The target is a NusG-like protein from Acidobacteriota: MYAATKPLPWFALRVRARSAKTTATLLGHKGYEWFLPLYKSKRRWSDRVKELELPLFPGYLFCRLDLDNRLPVLQTPGVVNIVGIGKTPIPLEDEEISAIQCIVKSGLSAQPWPFLQLGQQVRIDRGPLSGLEGIVVHLKSQHRLVVSIKLLERSVAVEIEAGWVMALRP

The starting binder is a nanobody, numbered sequentially along its chain: QVKLEESGGGLVQAGGSLRLSCAASGRTFSINLMGWFRQTPGKERELVAAISSSGGTAHYADSVKGRFTISRDNAKSTVYLQMNSLKPEDTAVYYCAAVRLDFGSQYWGPGTQVTVSS

This is the structural model for those sequences.
């Protein structure tokens, strides 16, 4: 009997402003698995609506890496550091990253949210986010699921339908 | 700007317990992460445990999982390390560290000696 091979842990990279997409491309050329969660924001200007693609976690880019071989990541233009304490990077929870990936892949309306730790905890039972857990919030007759990356103390809210959550209360 | 002071170190027999405290003073706002490192002579400091300011994420070195518990009292700006089932290999100087992620600032205490006798 042998243990299954685990994927490398996820880490948060602090990146320079406006460099995240370029940095992610460079990491990809080096063979790293990266994740840059973006959302579309519509901004009204005097004569039109402009759609922007903005980071869900400004200043951060996520990357699976082997800590014993961290130097090529640190040498990549745009990378400031690997989030951690002292010289020790601290890995993120895989389930937190998977939740954000699911939200981005769903195409649902999502946005950065103030860090939220307390509230009604739910699991999504139906729809494109089925299996995700988070805190449900109610805003102007809409329901939102809030998920977080606790190490960064940052959250994301995604619009959901009430029928997707069997535990939601009126 | 931020001053860290450890306390609670000392001499203890194997199998015993100690509780380390690290009090932060000064400009303590926006500290995102605090933790404990330890160092033996001739080796680099190693992370023992870290905890987010919210207390929602705690991370431990494999060598201390199940024996050590990190906790935090944000009202007192203090982090604690409860060390149980101590072993001679836990003997080290233990350092407290704090991080402001958004500013890239890191702060260290002067360290406290923990000695575990056989």

All structures here, and all verdicts on whether a swap helped, hurt or preserved binding, were computed rather than measured.

### Mutant 1: position 103

Swapping Phe103 to Thr, in CDR3, was predicted to leave the binder better able to bind. Neither side chain made steady contact with the target, so the benefit was probably indirect. Elsewhere, binder Leu47 reached target Ile85, and binder Thr57 met target Lys150 and Leu151. This mutant became the incumbent, the best design so far.

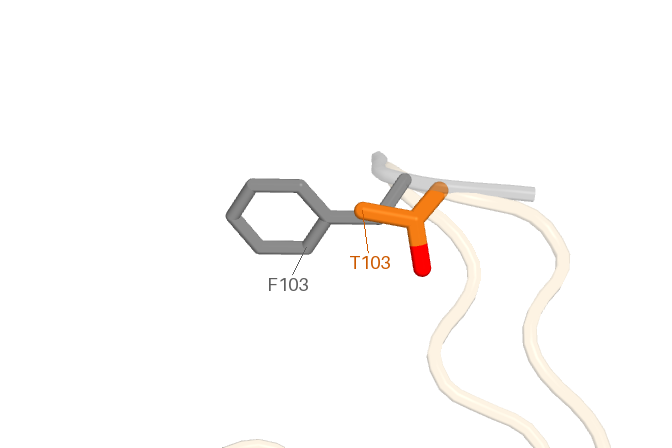
Phe103 to Thr, with the old side chain gray and the new one orange; target residues, blue in close-ups, are too distant to appear here. Dashes in these pictures mark polar contacts in a single prediction; the discussion ignores those that don't recur across predictions.

### Mutant 2: CDR1, CDR2 and CDR3

When Asn32 to Tyr, Met34 to Leu, Ser54 to Ile and Ala98 to Leu were introduced, predicted binding weakened greatly. No reliable complex emerged. Ser54 had hydrogen-bonded to target Gln117 and, through its backbone, to Glu153, whereas the other three had only grazed the target. Losing its hydroxyl may have mattered, but no swap could be singled out.

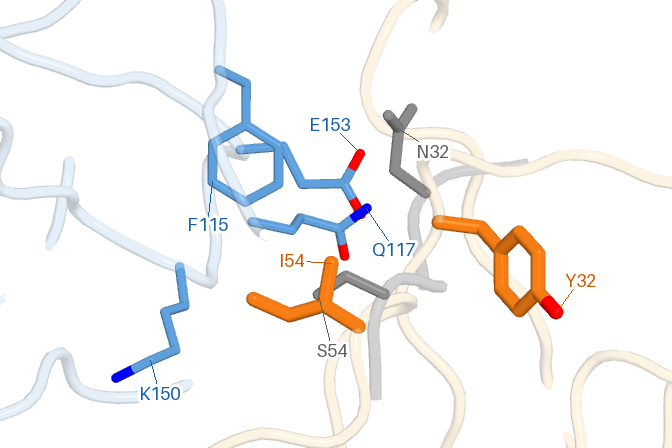
Ser54 to Ile and Asn32 to Tyr, near target Phe115, Gln117 and Glu153.

### Mutant 3: positions 57, 97, 99 and 101

With Thr57 to Glu, Ala97 to Gly, Val99 to Tyr and Leu101 to Phe, predicted affinity fell sharply. The binder could not be placed with confidence. Ala97 and Val99 had rested on target Ile85, Leu101 on Val83, and Thr57 on Lys150 and Leu151. Two new aromatic rings might have crowded this surface, though their effect was not isolated.

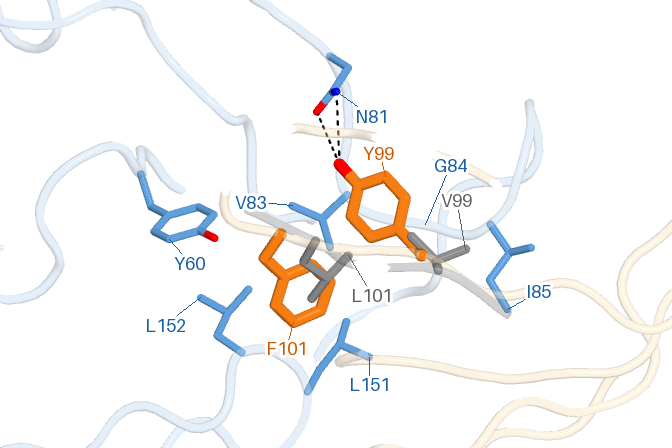
Leu101 to Phe and Val99 to Tyr, with target Val83, Ile85 and Leu152.

### Mutant 4: position 35

The binder bearing Gly35 to Ser fell far below the incumbent in predicted binding. Its placement became uncertain. Gly35, in CDR1, had lain just within reach of target Ile85, so even a small polar side chain may have intruded on that residue's space.

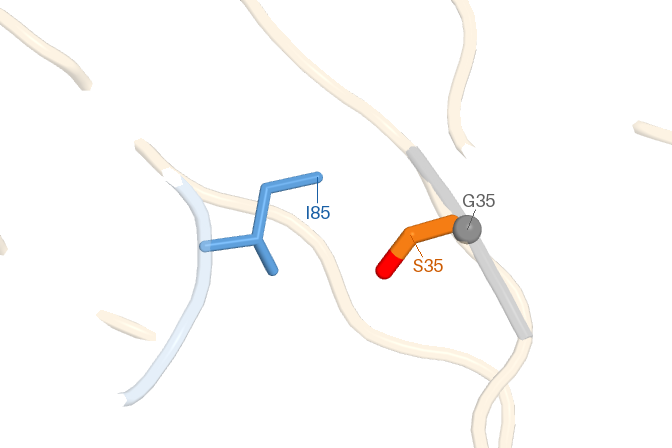
Gly35 to Ser, beside target Ile85.

### Mutant 5: position 53

The Ser53 to Pro variant was expected to bind better. In CDR2, a hydrogen bond to target Glu153 gave way to packing against the same residue. Binder Ala50 gained target Ile90, although some contacts with Ile85 and Leu151 lapsed. Proline restricts the backbone and perhaps steadied the loop. This mutant became the incumbent.

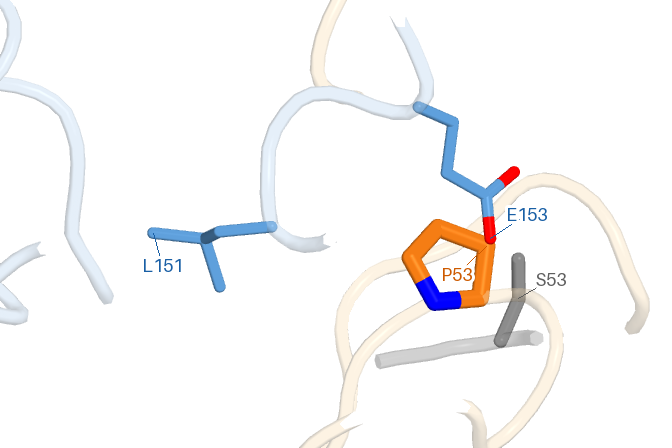
Ser53 to Pro, with target Leu151 and Glu153.

### Mutant 6: position 33

Introducing Leu33 to Tyr weakened modelled binding severely. Leucine, in CDR1, had covered target Gly84 and Ile85. Tyrosine kept Ile85 and hydrogen-bonded to the backbone of Leu151, but left Gly84. Despite gains elsewhere, binder Phe37, Ala50 and Thr57 each lost a contact, suggesting that the larger ring shifted the fit.

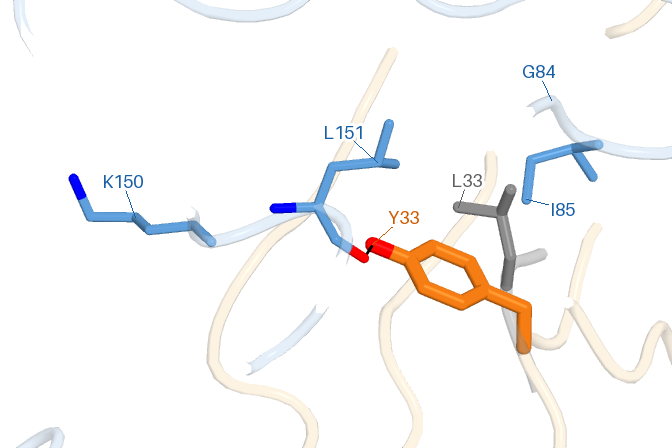
Leu33 to Tyr, among target Gly84, Ile85 and Leu151.

### Mutant 7: positions 33, 34, 54 and 99

After Leu33 to Tyr, Met34 to Tyr, Ser54 to His and Val99 to Asn, computed affinity dropped steeply. There was no dependable structure to inspect. Tyr33 had already been costly alone and may have sufficed here. The swaps also replaced Ser54, a partner of target Gln117 and Glu153, and put a polar group where Val99 had met target Ile85.

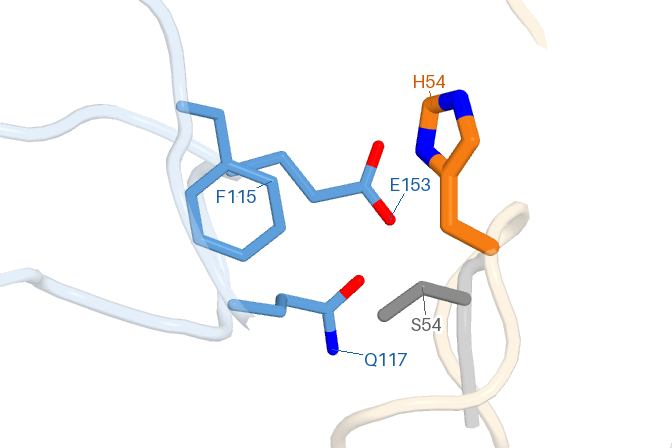
Ser54 to His, near target Phe115, Gln117 and Glu153.

### Mutant 8: position 54

The binder carrying Ser54 to Pro was predicted to underperform the incumbent by a wide margin. Serine had hydrogen-bonded to target Gln117 and Glu153, reaching the latter through its backbone as well. Proline merely brushed Gln117. It has neither a hydroxyl nor a backbone NH, which probably explains why a residue that helped at 53 hurt next door.

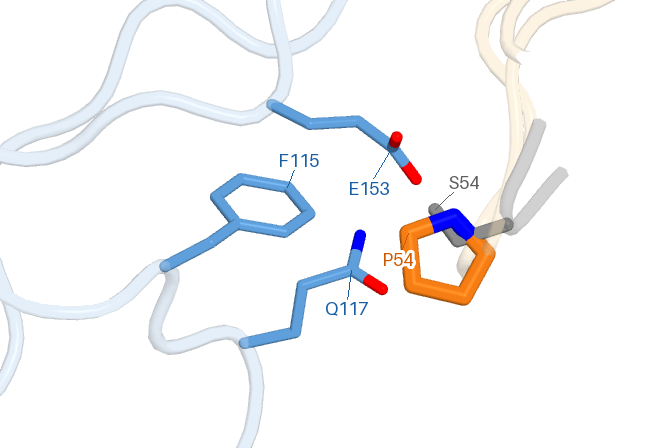
Ser54 to Pro, with target Gln117 and Glu153.

### Mutant 9: positions 35, 50, 53 and 102

Gly35 to Asp, Ala50 to Tyr, Pro53 to Ile and Asp102 to Glu were together expected to leave the binder much less able to bind. No convincing binding mode appeared. Ala50 had touched target Ile90 and Pro53 had touched Glu153, while Asp102 had only skimmed Arg14. Given the earlier serine at 35, a charge beside target Ile85 was a plausible but unproven cause.

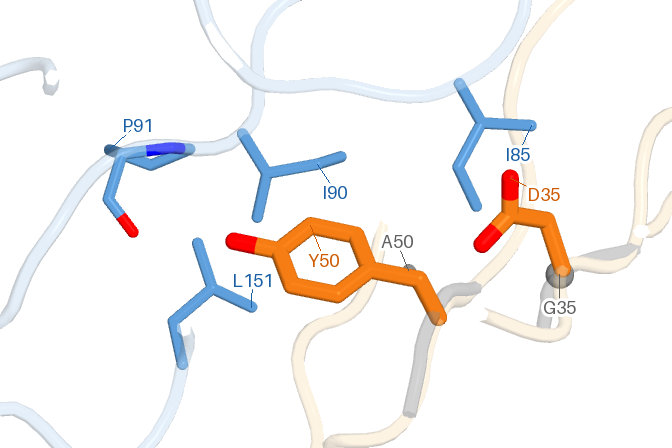
Ala50 to Tyr and Gly35 to Asp, laid onto the incumbent's pose near target Ile85 and Ile90.

### Mutant 10: position 59

Once His59 to Phe was introduced, predicted binding weakened. Both rings lay against target Ile90 and Pro91, but binder Ala50 lost Ile90 and Thr57 lost Leu151. A more hydrophobic ring might seem suited to this patch, yet it apparently disturbed neighbouring CDR2 contacts.

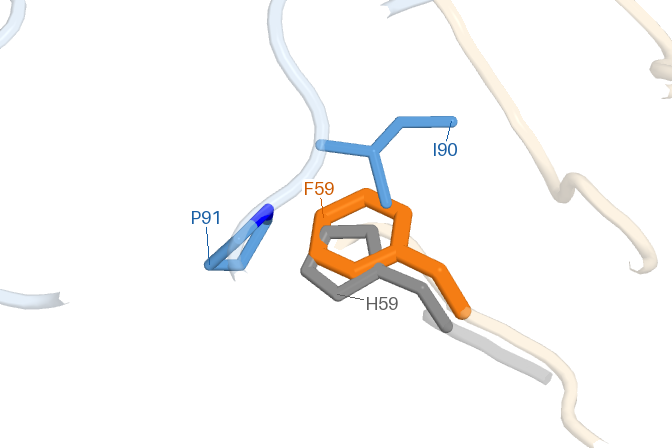
His59 to Phe, against target Ile90 and Pro91.

### Mutant 11: positions 56, 57, 99 and 106

As a result of Gly56 to Ser, Thr57 to Ser, Val99 to Ala and Gln106 to Asp, predicted affinity increased. Both serines contacted target Lys150, and Ala99 retained Ile85. Asp106 lay against target Gly86 without glutamine's hydrogen bond to its backbone. Position 57 released target Leu151, but binder Leu33 and Ser52 picked it up, and Leu47 reached Ile90. Smaller side chains may have allowed closer seating, but the credit belonged to the group, which was carried into the new incumbent.

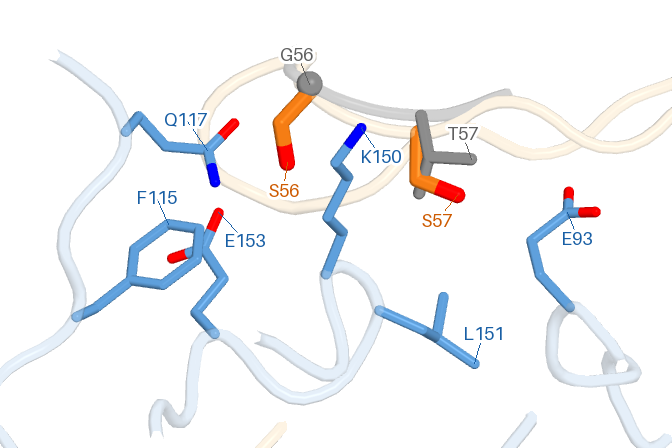
Thr57 to Ser and Gly56 to Ser, near target Lys150 and Leu151.

### Mutant 12: position 106

The binder bearing Asp106 to Ala performed like the incumbent in the predictions. Contact with target Gly86 became marginal, so neither that contact nor the charge seemed essential. Asp106 stayed.

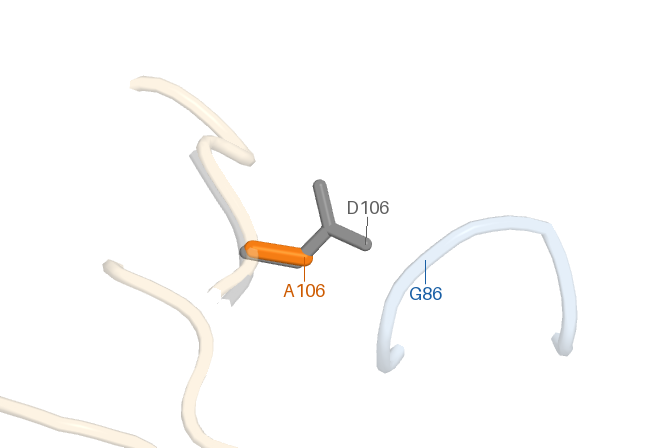
Asp106 to Ala, beside target Gly86.

### Mutant 13: positions 54, 56, 101 and 104

The variant with Ser54 to Thr, Ser56 to Asn, Leu101 to Ile and Gly104 to Ala was expected to bind less well. Thr54 kept the hydrogen bonds to target Glu153, and Asn56 traded Lys150 for Gln117. Ile101 added target Val83 but lost the backbone hydrogen bond to Arg14, while Ala104 hardly reached Asn81. Binder Ser52 also left target Leu151. The losses may have outweighed the gains, with no single swap identifiable as the cause.

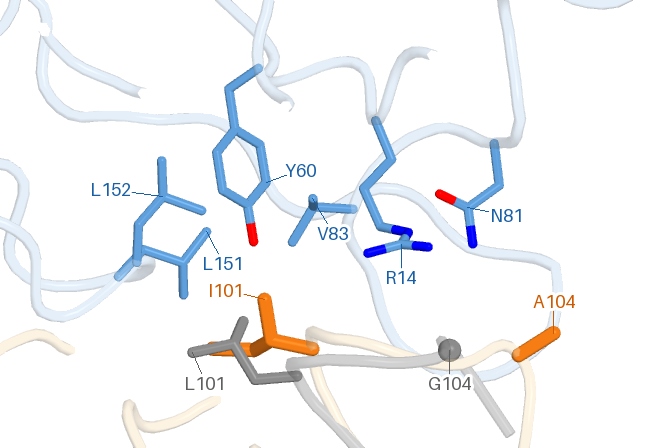
Leu101 to Ile and Gly104 to Ala, with target Arg14, Asn81, Val83 and Leu152.

### Mutant 14: position 54

When Ser54 to Asn was introduced, modelled binding stayed about the same. Asparagine preserved the backbone hydrogen bond to target Glu153, while its side chain bonded to Gln117 instead. Set beside proline, this suggested that the backbone bond mattered more than the hydroxyl itself. Ser54 was retained.

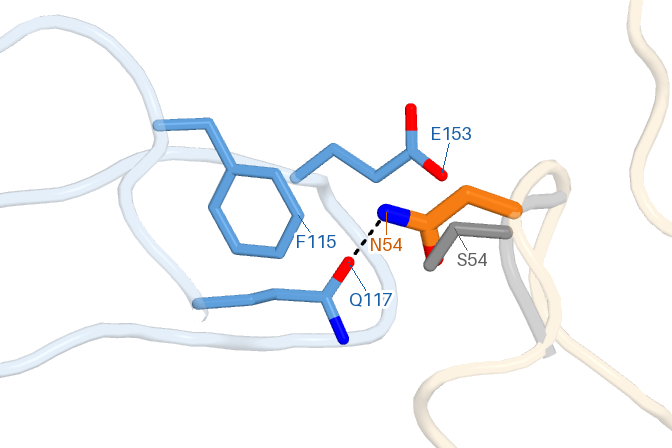
Ser54 to Asn, with target Gln117 and Glu153.

### Mutant 15: positions 33, 50, 52 and 54

Following Leu33 to Val, Ala50 to Lys, Ser52 to Asn and Ser54 to Leu, predicted affinity decreased drastically. No trustworthy complex was obtained. The replaced residues had engaged target Gly84, Ile85, Ile90, Leu151 and Glu153. A charge beside Ile90 or a hydrophobic group beside Glu153 could each have hurt, but their effects were inseparable.

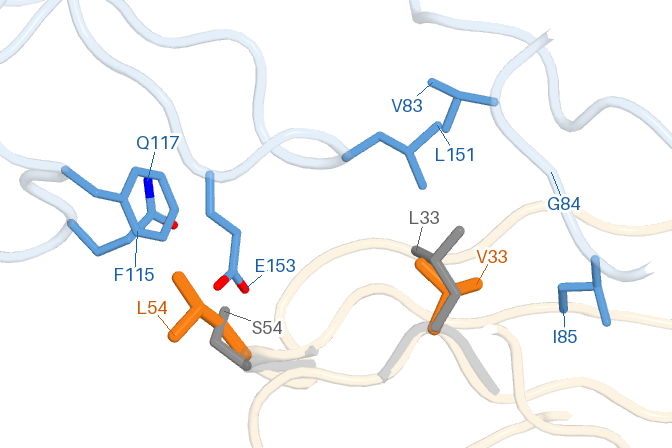
Leu33 to Val and Ser54 to Leu, laid onto the incumbent's pose near target Ile85, Leu151 and Glu153.

### What the target wants

The best design was mutant 11, with a confidently modelled interface and far better predicted binding than the start. It carried Thr103, Pro53, Ser56, Ser57, Ala99 and Asp106.

Its sequence was: QVKLEESGGGLVQAGGSLRLSCAASGRTFSINLMGWFRQTPGKERELVAAISPSGSSAHYADSVKGRFTISRDNAKSTVYLQMNSLKPEDTAVYYCAAARLDTGSDYWGPGTQVTVSS

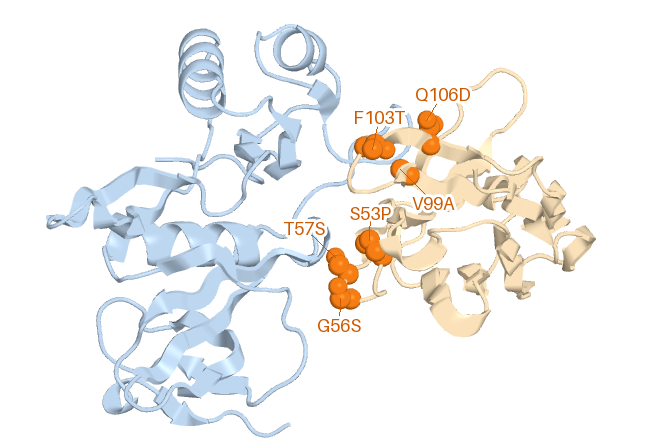
The final complex, with the target pale blue, the binder pale orange and the changed side chains as orange spheres.

The predictions favored modest hydrophobic cover for the target's loop from Gly84 to Pro91, supplied by binder Leu33, Ala50 and Ala99 with framework Phe37 and Leu47. They preferred glycine at 35 and histidine over phenylalanine at 59.

Opposite target Lys150 to Glu153, they favored a compact CDR2: proline at 53, serines at 52, 56 and 57, and a small polar residue, serine or asparagine, at 54 with its backbone bonded to Glu153. Binder Leu101 linked target Arg14 and Leu152. Threonine beat phenylalanine at 103, and 106 tolerated alanine.

The clearest things to avoid were tyrosine at 33, serine at 35 and proline at 54. Groups of swaps that added bulk or charge around target Ile85 and Ile90 also fared poorly in the predictions.